Reading mutations at an antibody–protease inhibitor interface

The target is a protease inhibitor from Pseudonocardiaceae, possibly one domain of a larger protein. Its site spans several strands and adjoining loops, and the binder is an antibody Fv.

Target sequence: MELKVSDGPTGSVVARTRYLYCDPTGGNHPHGTGACHDLDVAHGNLESLPGAPGKPCPGLYAPVKVTALGDWRGQPVYFNRTYRNQCVLRISTGPVFQF

Starting binder: VH: QVQLQQPGAELVKPGASVKVSCKASGYTSTLFWIYWVKQRPGQGLEWIGRIFPVFDYINYNQKFKGKATLTVDKSSSTAYMQLSSLTSEDSAVYYCAILILGRSELKEYWGQGTSVTVSS VL: DIVMTQSQKFMSTSVGDRVSVTCKASQNVDDDLAWYQQKPGQSPKALIYSASTRYSGVPDRFTGSGSGTDFTLTISNVQSEDLAEYFCQQSNGESYTFGAGTKLELK

In silico complex, binder last:
């Protein structure tokens, strides 16, 4: 699965790309074990990721775009979402986009 | 064996359009990027864009927006790059490449290139 | 656009030597860097992705290193078939960019 995190729309885009494999865990994801576990809990549905424990995030608008392209156990996965900031991203997606 | 087949050459007139084909074979995955690269003689490589056919997800180099259009005919496993409003600056070798998202590794293969010549 | 600078356009070496090709990014590209080999009259061949991961079938004498802005492709025990041009490419930005290339010549 190709995972990408990009900073927002202000004309400067800094992105990071990771390749995550599961069953067994592999690739270059720094939190691969936790990411694979949360994907398993969500049955590969990134909309259903358990995320991180609830804490209020600041209202700062520093948008972060994420994409995931690949499969989960043979089922194609496409996820493309923009979050208000890195805090909201972490709360919503847990370790999956923490790189 | 994965193979990407491109026409060897295309001769076109200024102001016209050309559609360069890239027929892919020898793989069974649907999880791959097709991307295109421009190389002028004695010059470096320029990335044009990429398409993920199963989702029709496309990224373009901003420089090539309006110049290049990427499509795929899934039934024939053929990717296309259309170049519009051709000028002499578009004369180059154009490569297609495939990046396959495997189970535990990436695999990448390149076509042999298409020489596009724009002349009056 | 992120500019990738390969300061050495040509490098001369001998069979059995160790040579290092350098690449510098104009901004942090994390580990989103690939290395390509192109022999005269041929299409490019992918060597390394994610700064240091070899593609399958690439000899282990090819080693990628670096992160952020400064990257190196090292070829140990250079062979005659390594006569080629080597390009770095970043995939960090919205538009991917290549270095201008480094031609490796054997003495």
């Amino acid at each position: 699965m190709e995972l990408k995190v990009s900073d927002g729309p202000t004309g400067s885009v800094v992105a990071r790309t990771r390749y995550l494999y599961c069953d067994p865990t592999g690739g270059n994801h720094p939190h691969g074990t936790g990411a694979c576990h949360d994907l398993d809990v969500a049955h590969g549905n990134l909309e259903s990721l358990p995320g991180a424990p609830g804490k209020p995030c600041p209202g700062l608008y520093a948008p972060v775009k994420v994409t995931a392209l690949g499969d989960w156990r043979g089922q194609p996965v496409y996820f493309n979402r923009t979050y208000r900031n890195q805090c909201v991203l972490r709360i919503s997606t847990g370790p999956v986009f923490q790189f | 064996q994965v193979q990407l087949q491109q026409p060897g050459a295309e001769l076109v007139k200024p102001g016209a359009s050309v559609k360069v084909s890239c027929k892919a074979s020898g793989y069974t995955s649907t999880l791959f990027w097709i991307y295109w690269v421009k190389q002028r003689p004695g010059q470096g490589l320029e990335w044009i864009g990429r398409i993920f056919p199963v989702f029709d997800y496309i990224n373009y180099n901003q420089k090539f927006k309006g110049k290049a259009t990427l499509t795929v005919d899934k039934s024939s496993s053929t990717a296309y790059m259309q170049l519009s409003s051709l000028t002499s600056e578009d004369s180059a070798v154009y490569y297609c490449a495939i990046l396959i998202l495997g189970r535990s590794e990436l695999k990448e293969y390149w076509g042999q290139g298409t020489s596009v010549t724009v002349s009056s | 656009d992120i500019v990738m600078t390969q300061s050495q356009k040509f490098m001369s070496t001998s069979v059995g030597d160790r040579v290092s090709v350098t690449c510098k990014a104009s901004q942090n590209v994390d580990d989103d860097l690939a290395w390509y080999q192109q022999k005269p009259g041929q299409s490019p061949k992918a060597l390394i992705y994610s700064a240091s991961t070899r593609y399958s079938g690439v000899p282990d004498r090819f080693t990628g290193s670096g992160s952020g802005t400064d990257f190196t492709l090292t070829i140990s025990n250079v062979q005659s078939e390594d006569l080629a041009e080597y390009f770095c490419q970043q995939s960090n930005g919205e538009s991917y960019t290549f270095g201008a290339g480094t031609k490796l010549e054997l003495k």

Every structure and outcome here is a prediction, with no measured affinity behind it. H: and L: mark the binder's heavy and light chains, each numbered sequentially, and unprefixed residues belong to the target. Each mutant is compared with the parent, the best design so far.

Q: H:Leu106 rests against Tyr19, while L:Asn28 has no steady contact. What are H: leucine 106 to serine and L: asparagine 28 to leucine likely to do to binding?

A: Likely diminish it greatly. The mutant cannot be placed reliably on the target. Serine may be too small and polar to cover Tyr19, but either mutation could be responsible.

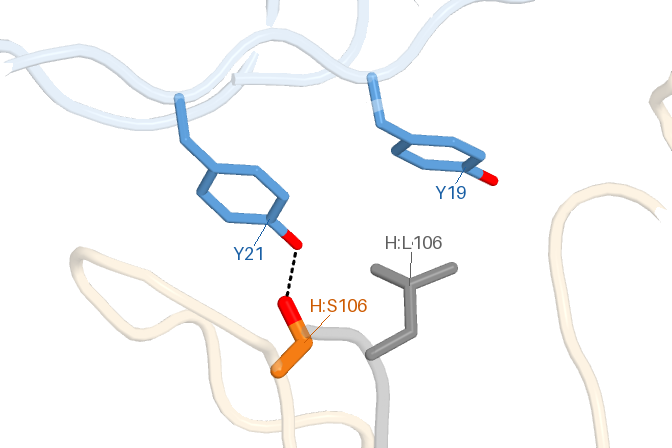
H: leucine 106 to serine beside Tyr19 and Tyr21, with the old side chain gray, the new orange and the target blue. Each close-up shows one of several predicted models, with close polar atoms joined by dashes; the text counts only contacts that most of the models share.

Q: L:Asp32 touches Arg16 and Thr17, hydrogen-bonding to the latter's backbone. With L: aspartate 32 to asparagine, would the binder be poorer?

A: No, it is predicted to be better, and becomes the parent. Asparagine keeps the backbone bond, and L:Asp31 gains a hydrogen bond to Asn28, though L:Tyr49 leaves Tyr19. Removing a charge from a run of aspartates may help the loop settle.

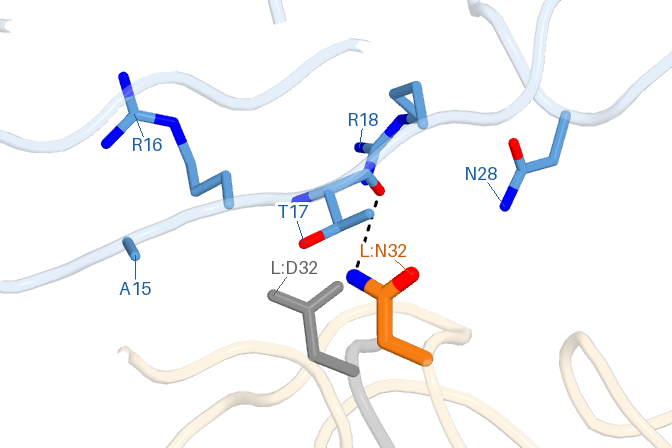
L: aspartate 32 to asparagine, with Arg16, Thr17 and Asn28.

Q: H:Tyr57 lies against Leu69 and Tyr78, and L:Asn92 bonds to Ala15's backbone. Would a mutant with H: tyrosine 57 to proline and L: asparagine 92 to glutamate outcompete the parent?

A: No, it is expected to lose badly. Glutamate keeps the backbone bond, but proline only grazes Tyr78. Losing the aromatic ring seems the likelier cause.

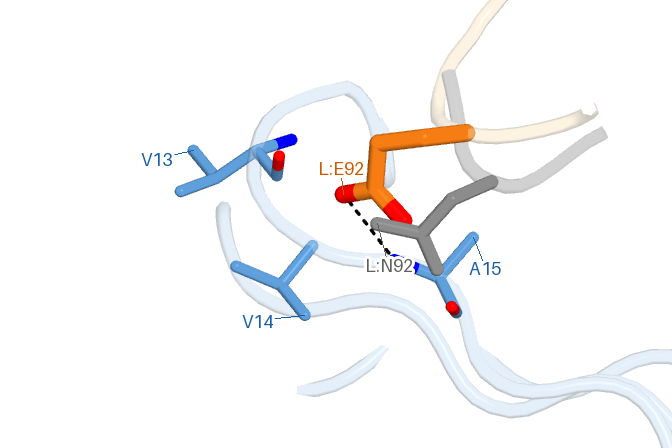
L: asparagine 92 to glutamate near Val14 and Ala15, with the old binder overlaid on the new pose.

Q: H:Leu101 brushes Glu2, Tyr19, Leu69 and Gly70, and L:Asp30 forms a salt bridge with Arg18. How do H: leucine 101 to methionine and L: aspartate 30 to arginine affect recognition?

A: Predicted recognition suffers severely, and no dependable pose emerges. Arginine facing Arg18 would replace attraction with repulsion, although methionine may contribute too.

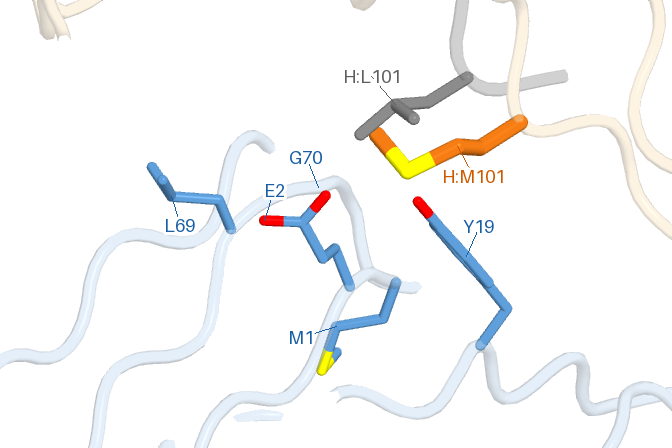
H: leucine 101 to methionine among Glu2, Tyr19, Leu69 and Gly70.

Q: H:Leu31 meets Gly70 and Asp71, while L:Thr53 has no stable partner. What should H: leucine 31 to alanine and L: threonine 53 to isoleucine do to binding?

A: Likely enhance it, and both are carried forward. Alanine keeps leucine's contacts, and isoleucine finds no steady partner here. H:Val54 now meets Pro76 and H:Leu101 settles against Tyr19. A smaller residue may allow a closer fit, but neither mutation is tested alone.

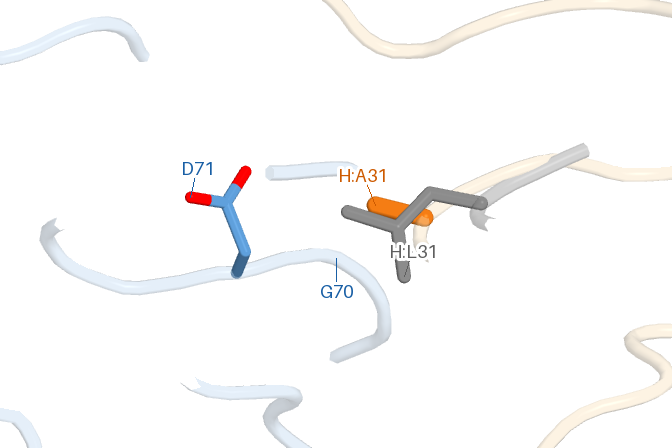
H: leucine 31 to alanine beside Gly70 and Asp71.

Q: H:Trp33 touches Leu69 and hydrogen-bonds to Glu2, L:Asp31 bonds to Asn28, and L:Asn32 to Thr17's backbone. Suppose we make H: tryptophan 33 to phenylalanine, L: aspartate 31 to isoleucine and L: asparagine 32 to aspartate. Is the binder poorer?

A: No, it is computed to be better, and becomes the parent. Phenylalanine still touches Glu2 and Leu69, isoleucine lies along Arg18, and the restored aspartate adds a bond to Thr17's side chain. H:Leu101 also gains a backbone bond to Tyr21. Aspartate may suit position 32 once its neighbor is uncharged, but the credit cannot be divided.

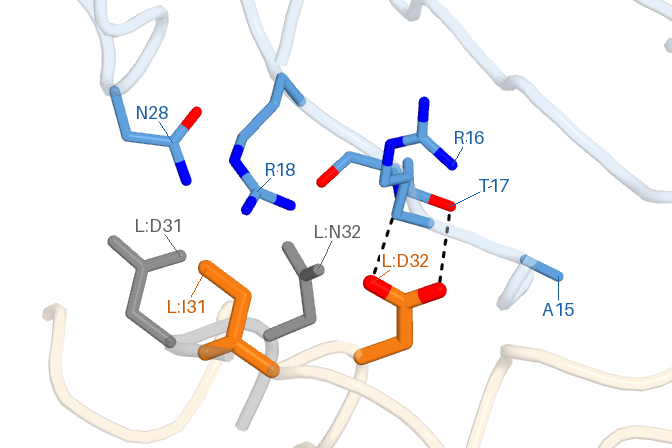
L: asparagine 32 to aspartate and L: aspartate 31 to isoleucine, with Thr17, Arg18 and Asn28.

Q: H:Leu101 now touches Tyr19 and bonds through its backbone to Tyr21, which H:Ser104 skims. Would H: leucine 101 to glutamate with H: serine 104 to glycine outcompete the parent?

A: No, it would plausibly lose by a wide margin. Glycine still skims Tyr21, while glutamate leaves Tyr19 and bonds to the backbones of Met1 and Asp71. Lost nonpolar contact and repulsion from Asp71 probably outweigh those bonds.

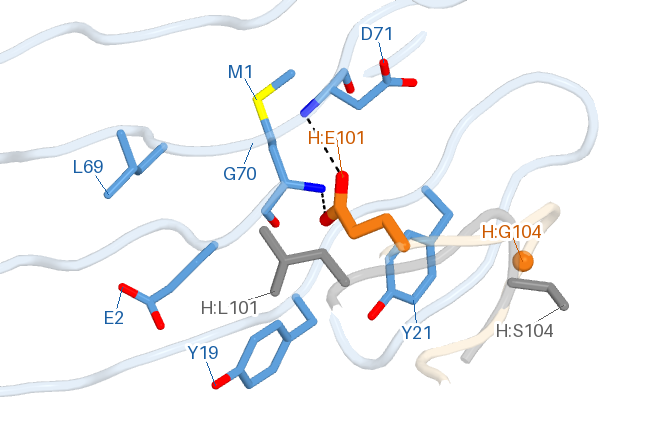
H: leucine 101 to glutamate and H: serine 104 to glycine, with Met1, Tyr19, Tyr21 and Asp71.

Q: H:Phe33 sits against Glu2 and Leu69. What does H: phenylalanine 33 to glycine mean for recognition?

A: Recognition suffers in the prediction. Glycine makes no lasting contact, and H:Tyr57 loses Leu69. H:Phe55 and H:Leu101 move onto Leu69, but apparently cannot replace the missing ring.

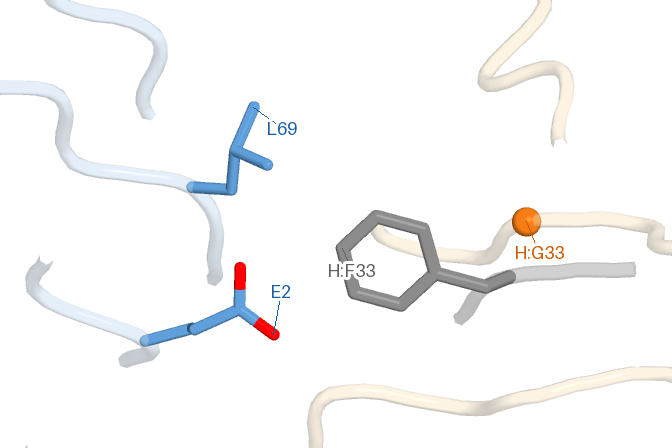
H: phenylalanine 33 to glycine beside Glu2 and Leu69.

Q: H:Leu101 contacts Tyr19 and Tyr21, and H:Arg103 and H:Ser104 lightly touch Tyr21. How are H: leucine 101 to lysine, H: arginine 103 to glutamine and H: serine 104 to tryptophan likely to change binding?

A: They likely diminish it sharply. Lysine meets Glu2, glutamine bonds to Asp23's backbone, and tryptophan reaches Asp23 and Pro24. The loop's backbone bonds from positions 101 and 106 to Tyr21 vanish, suggesting that the new contacts displace more useful ones.

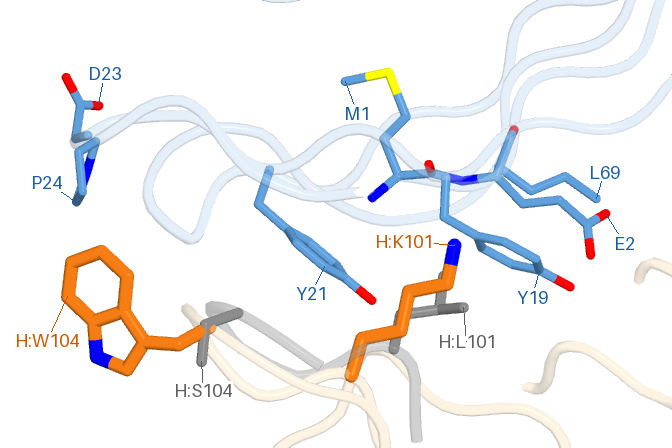
H: leucine 101 to lysine and H: serine 104 to tryptophan, with Glu2, Tyr19, Tyr21, Asp23 and Pro24.

Q: H:Thr30 grazes Gly74 and Pro76, H:Tyr57 covers Leu69 and Tyr78, and L:Asp32 bonds to Thr17. Given H: threonine 30 to valine, H: tyrosine 57 to tryptophan and L: aspartate 32 to threonine, would binding be poorer?

A: Yes, it is predicted to be poorer. Valine meets Pro76 and tryptophan keeps tyrosine's partners. Threonine touches Thr17 without hydrogen-bonding to it, which may explain the decline.

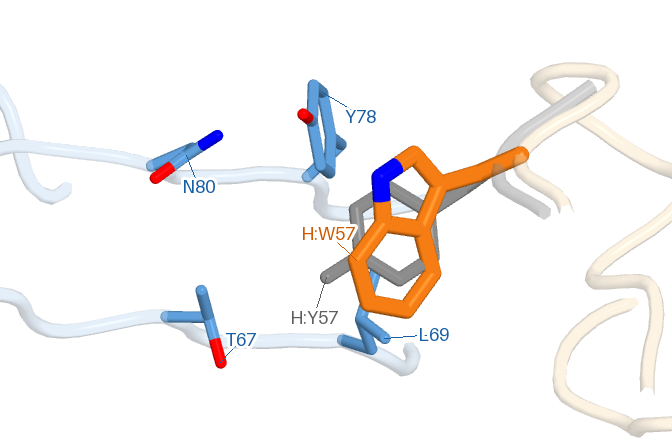
H: tyrosine 57 to tryptophan near Leu69 and Tyr78.

Q: H:Phe52 rests on Leu69 and Gly70, and L:Tyr96 just reaches Lys4. Would H: phenylalanine 52 to glutamine plus L: tyrosine 96 to serine outcompete the parent?

A: No, it is expected to fall far behind. Neither replacement holds a contact. Polar glutamine probably suits the Leu69 patch poorly, though losing the tyrosine may also matter.

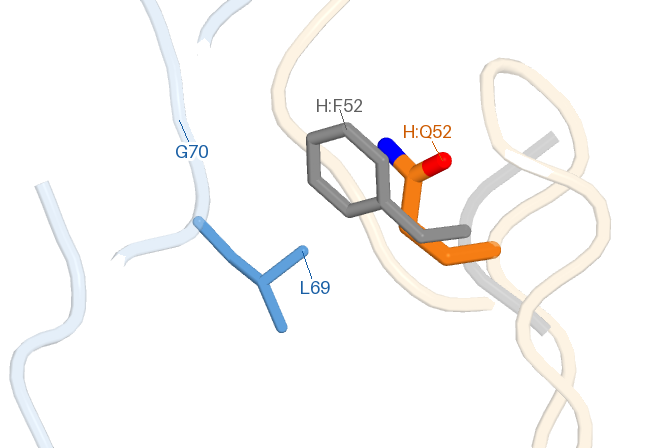
H: phenylalanine 52 to glutamine beside Leu69 and Gly70.

Q: Next to H:Phe52 on Leu69 and Gly70, H:Phe55 spans Pro76, Val77 and Tyr78. What happens to recognition with H: phenylalanine 52 to leucine and H: phenylalanine 55 to arginine?

A: Modelled recognition suffers. Leucine retains only Leu69, and arginine only Tyr78. Broad rings seem to cover this nonpolar surface better.

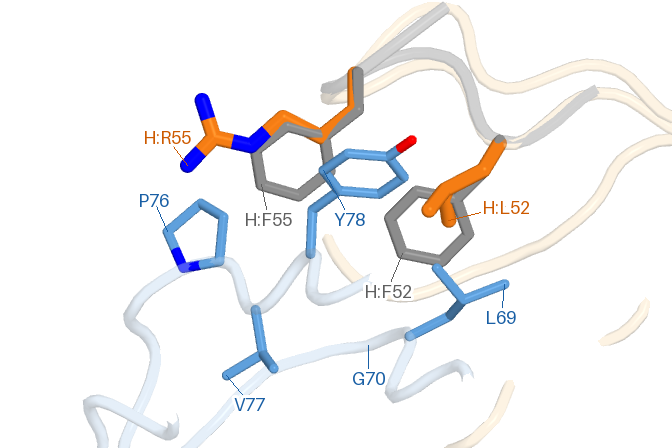
H: phenylalanine 55 to arginine and H: phenylalanine 52 to leucine, with Leu69, Gly70, Pro76 and Tyr78.

Q: H:Leu106 leans on Tyr19 and bonds through its backbone to Tyr21. What is H: leucine 106 to threonine likely to do to binding?

A: Likely diminish it. Threonine adds a hydrogen bond to Tyr21 but gives up Tyr19, and H:Leu101 loses its bond to Tyr21. Nonpolar contact appears worth more here than a hydroxyl.

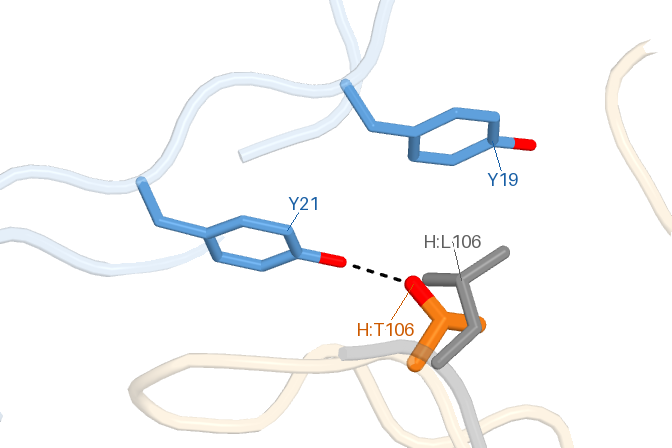
H: leucine 106 to threonine beside Tyr19 and Tyr21.

Q: H:Arg50 forms a salt bridge with Glu2, close to the like-charged Lys4, and H:Leu106 contacts Tyr19 and Tyr21. Would H: arginine 50 to tryptophan and H: leucine 106 to valine make a poorer binder?

A: Yes, a much poorer one is predicted. Valine keeps leucine's contacts, but tryptophan finds no partner and the pose shifts. The lost salt bridge is the leading suspect.

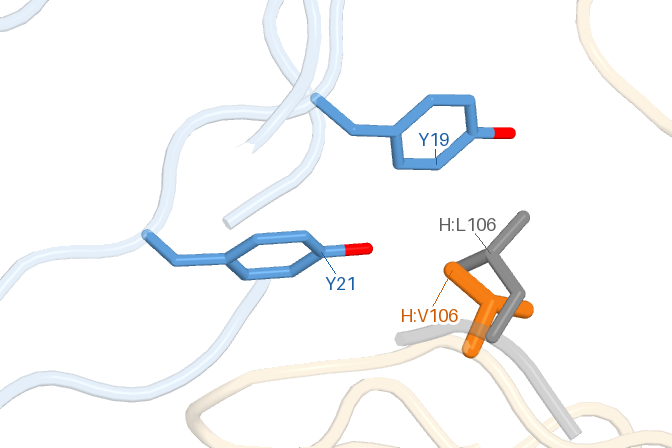
H: leucine 106 to valine beside Tyr19 and Tyr21.

Q: L:Asn92 touches Ala15 and bonds to its backbone. Would L: asparagine 92 to aspartate outcompete the parent?

A: Plausibly not, as they look evenly matched, and the parent stays. The similarly shaped aspartate keeps the same contacts, so charge seems to matter little here.

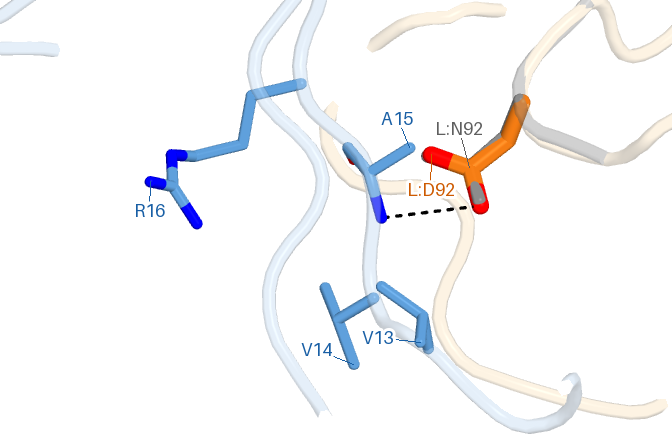
L: asparagine 92 to aspartate near Val14, Ala15 and Arg16.

Q: H:Ser104 makes only glancing contact with Tyr21. How does H: serine 104 to methionine affect recognition?

A: Predicted recognition is essentially unchanged, and serine stays. Methionine reaches Pro24, while L:Asp32 loses its bond to Thr17's side chain and L:Asn92 sits less snugly against Ala15. These changes may cancel.

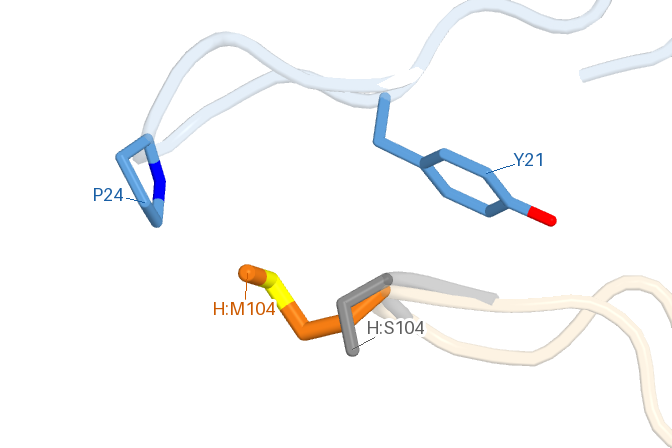
H: serine 104 to methionine beside Tyr21 and Pro24.

The best design overall carries H: leucine 31 to alanine, H: tryptophan 33 to phenylalanine, L: aspartate 31 to isoleucine and L: threonine 53 to isoleucine. It is predicted to bind far better than the starting design, with a confidently modelled interface.

Final binder: VH: QVQLQQPGAELVKPGASVKVSCKASGYTSTAFFIYWVKQRPGQGLEWIGRIFPVFDYINYNQKFKGKATLTVDKSSSTAYMQLSSLTSEDSAVYYCAILILGRSELKEYWGQGTSVTVSS VL: DIVMTQSQKFMSTSVGDRVSVTCKASQNVDIDLAWYQQKPGQSPKALIYSASIRYSGVPDRFTGSGSGTDFTLTISNVQSEDLAEYFCQQSNGESYTFGAGTKLELK

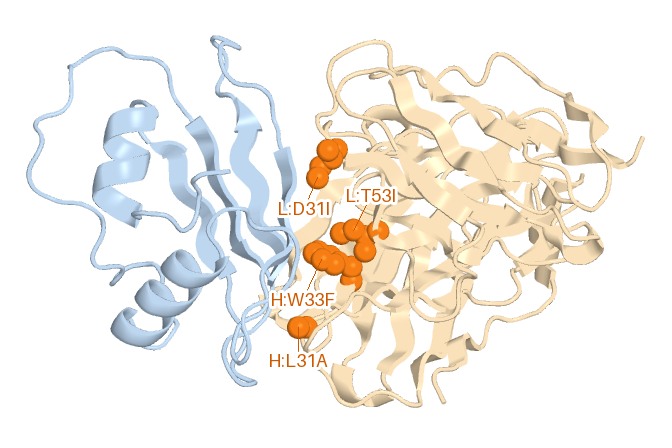
The final complex, with the target pale blue, the binder pale orange and side chains that differ from the start as orange spheres.

The predictions favor aromatic rings at H:33, H:52, H:55 and H:57 over the surface from Leu69 to Tyr78, with small alanine at H:31 fitting beside Gly70. They favor leucines at H:101 and H:106 against Tyr19, with their backbones bonded to Tyr21. The preferred polar partners are H:Arg50 for Glu2, L:Asp30 for Arg18, aspartate or asparagine at L:32 for Thr17, and either of those at L:92 for Ala15's backbone.

They disfavor removing the rings, putting charge at H:101, making H:106 polar or breaking the salt bridges. The evidence is clearest for H:33 and H:106, where single mutations show the cost, and most of the rest is inferred from mutations made together.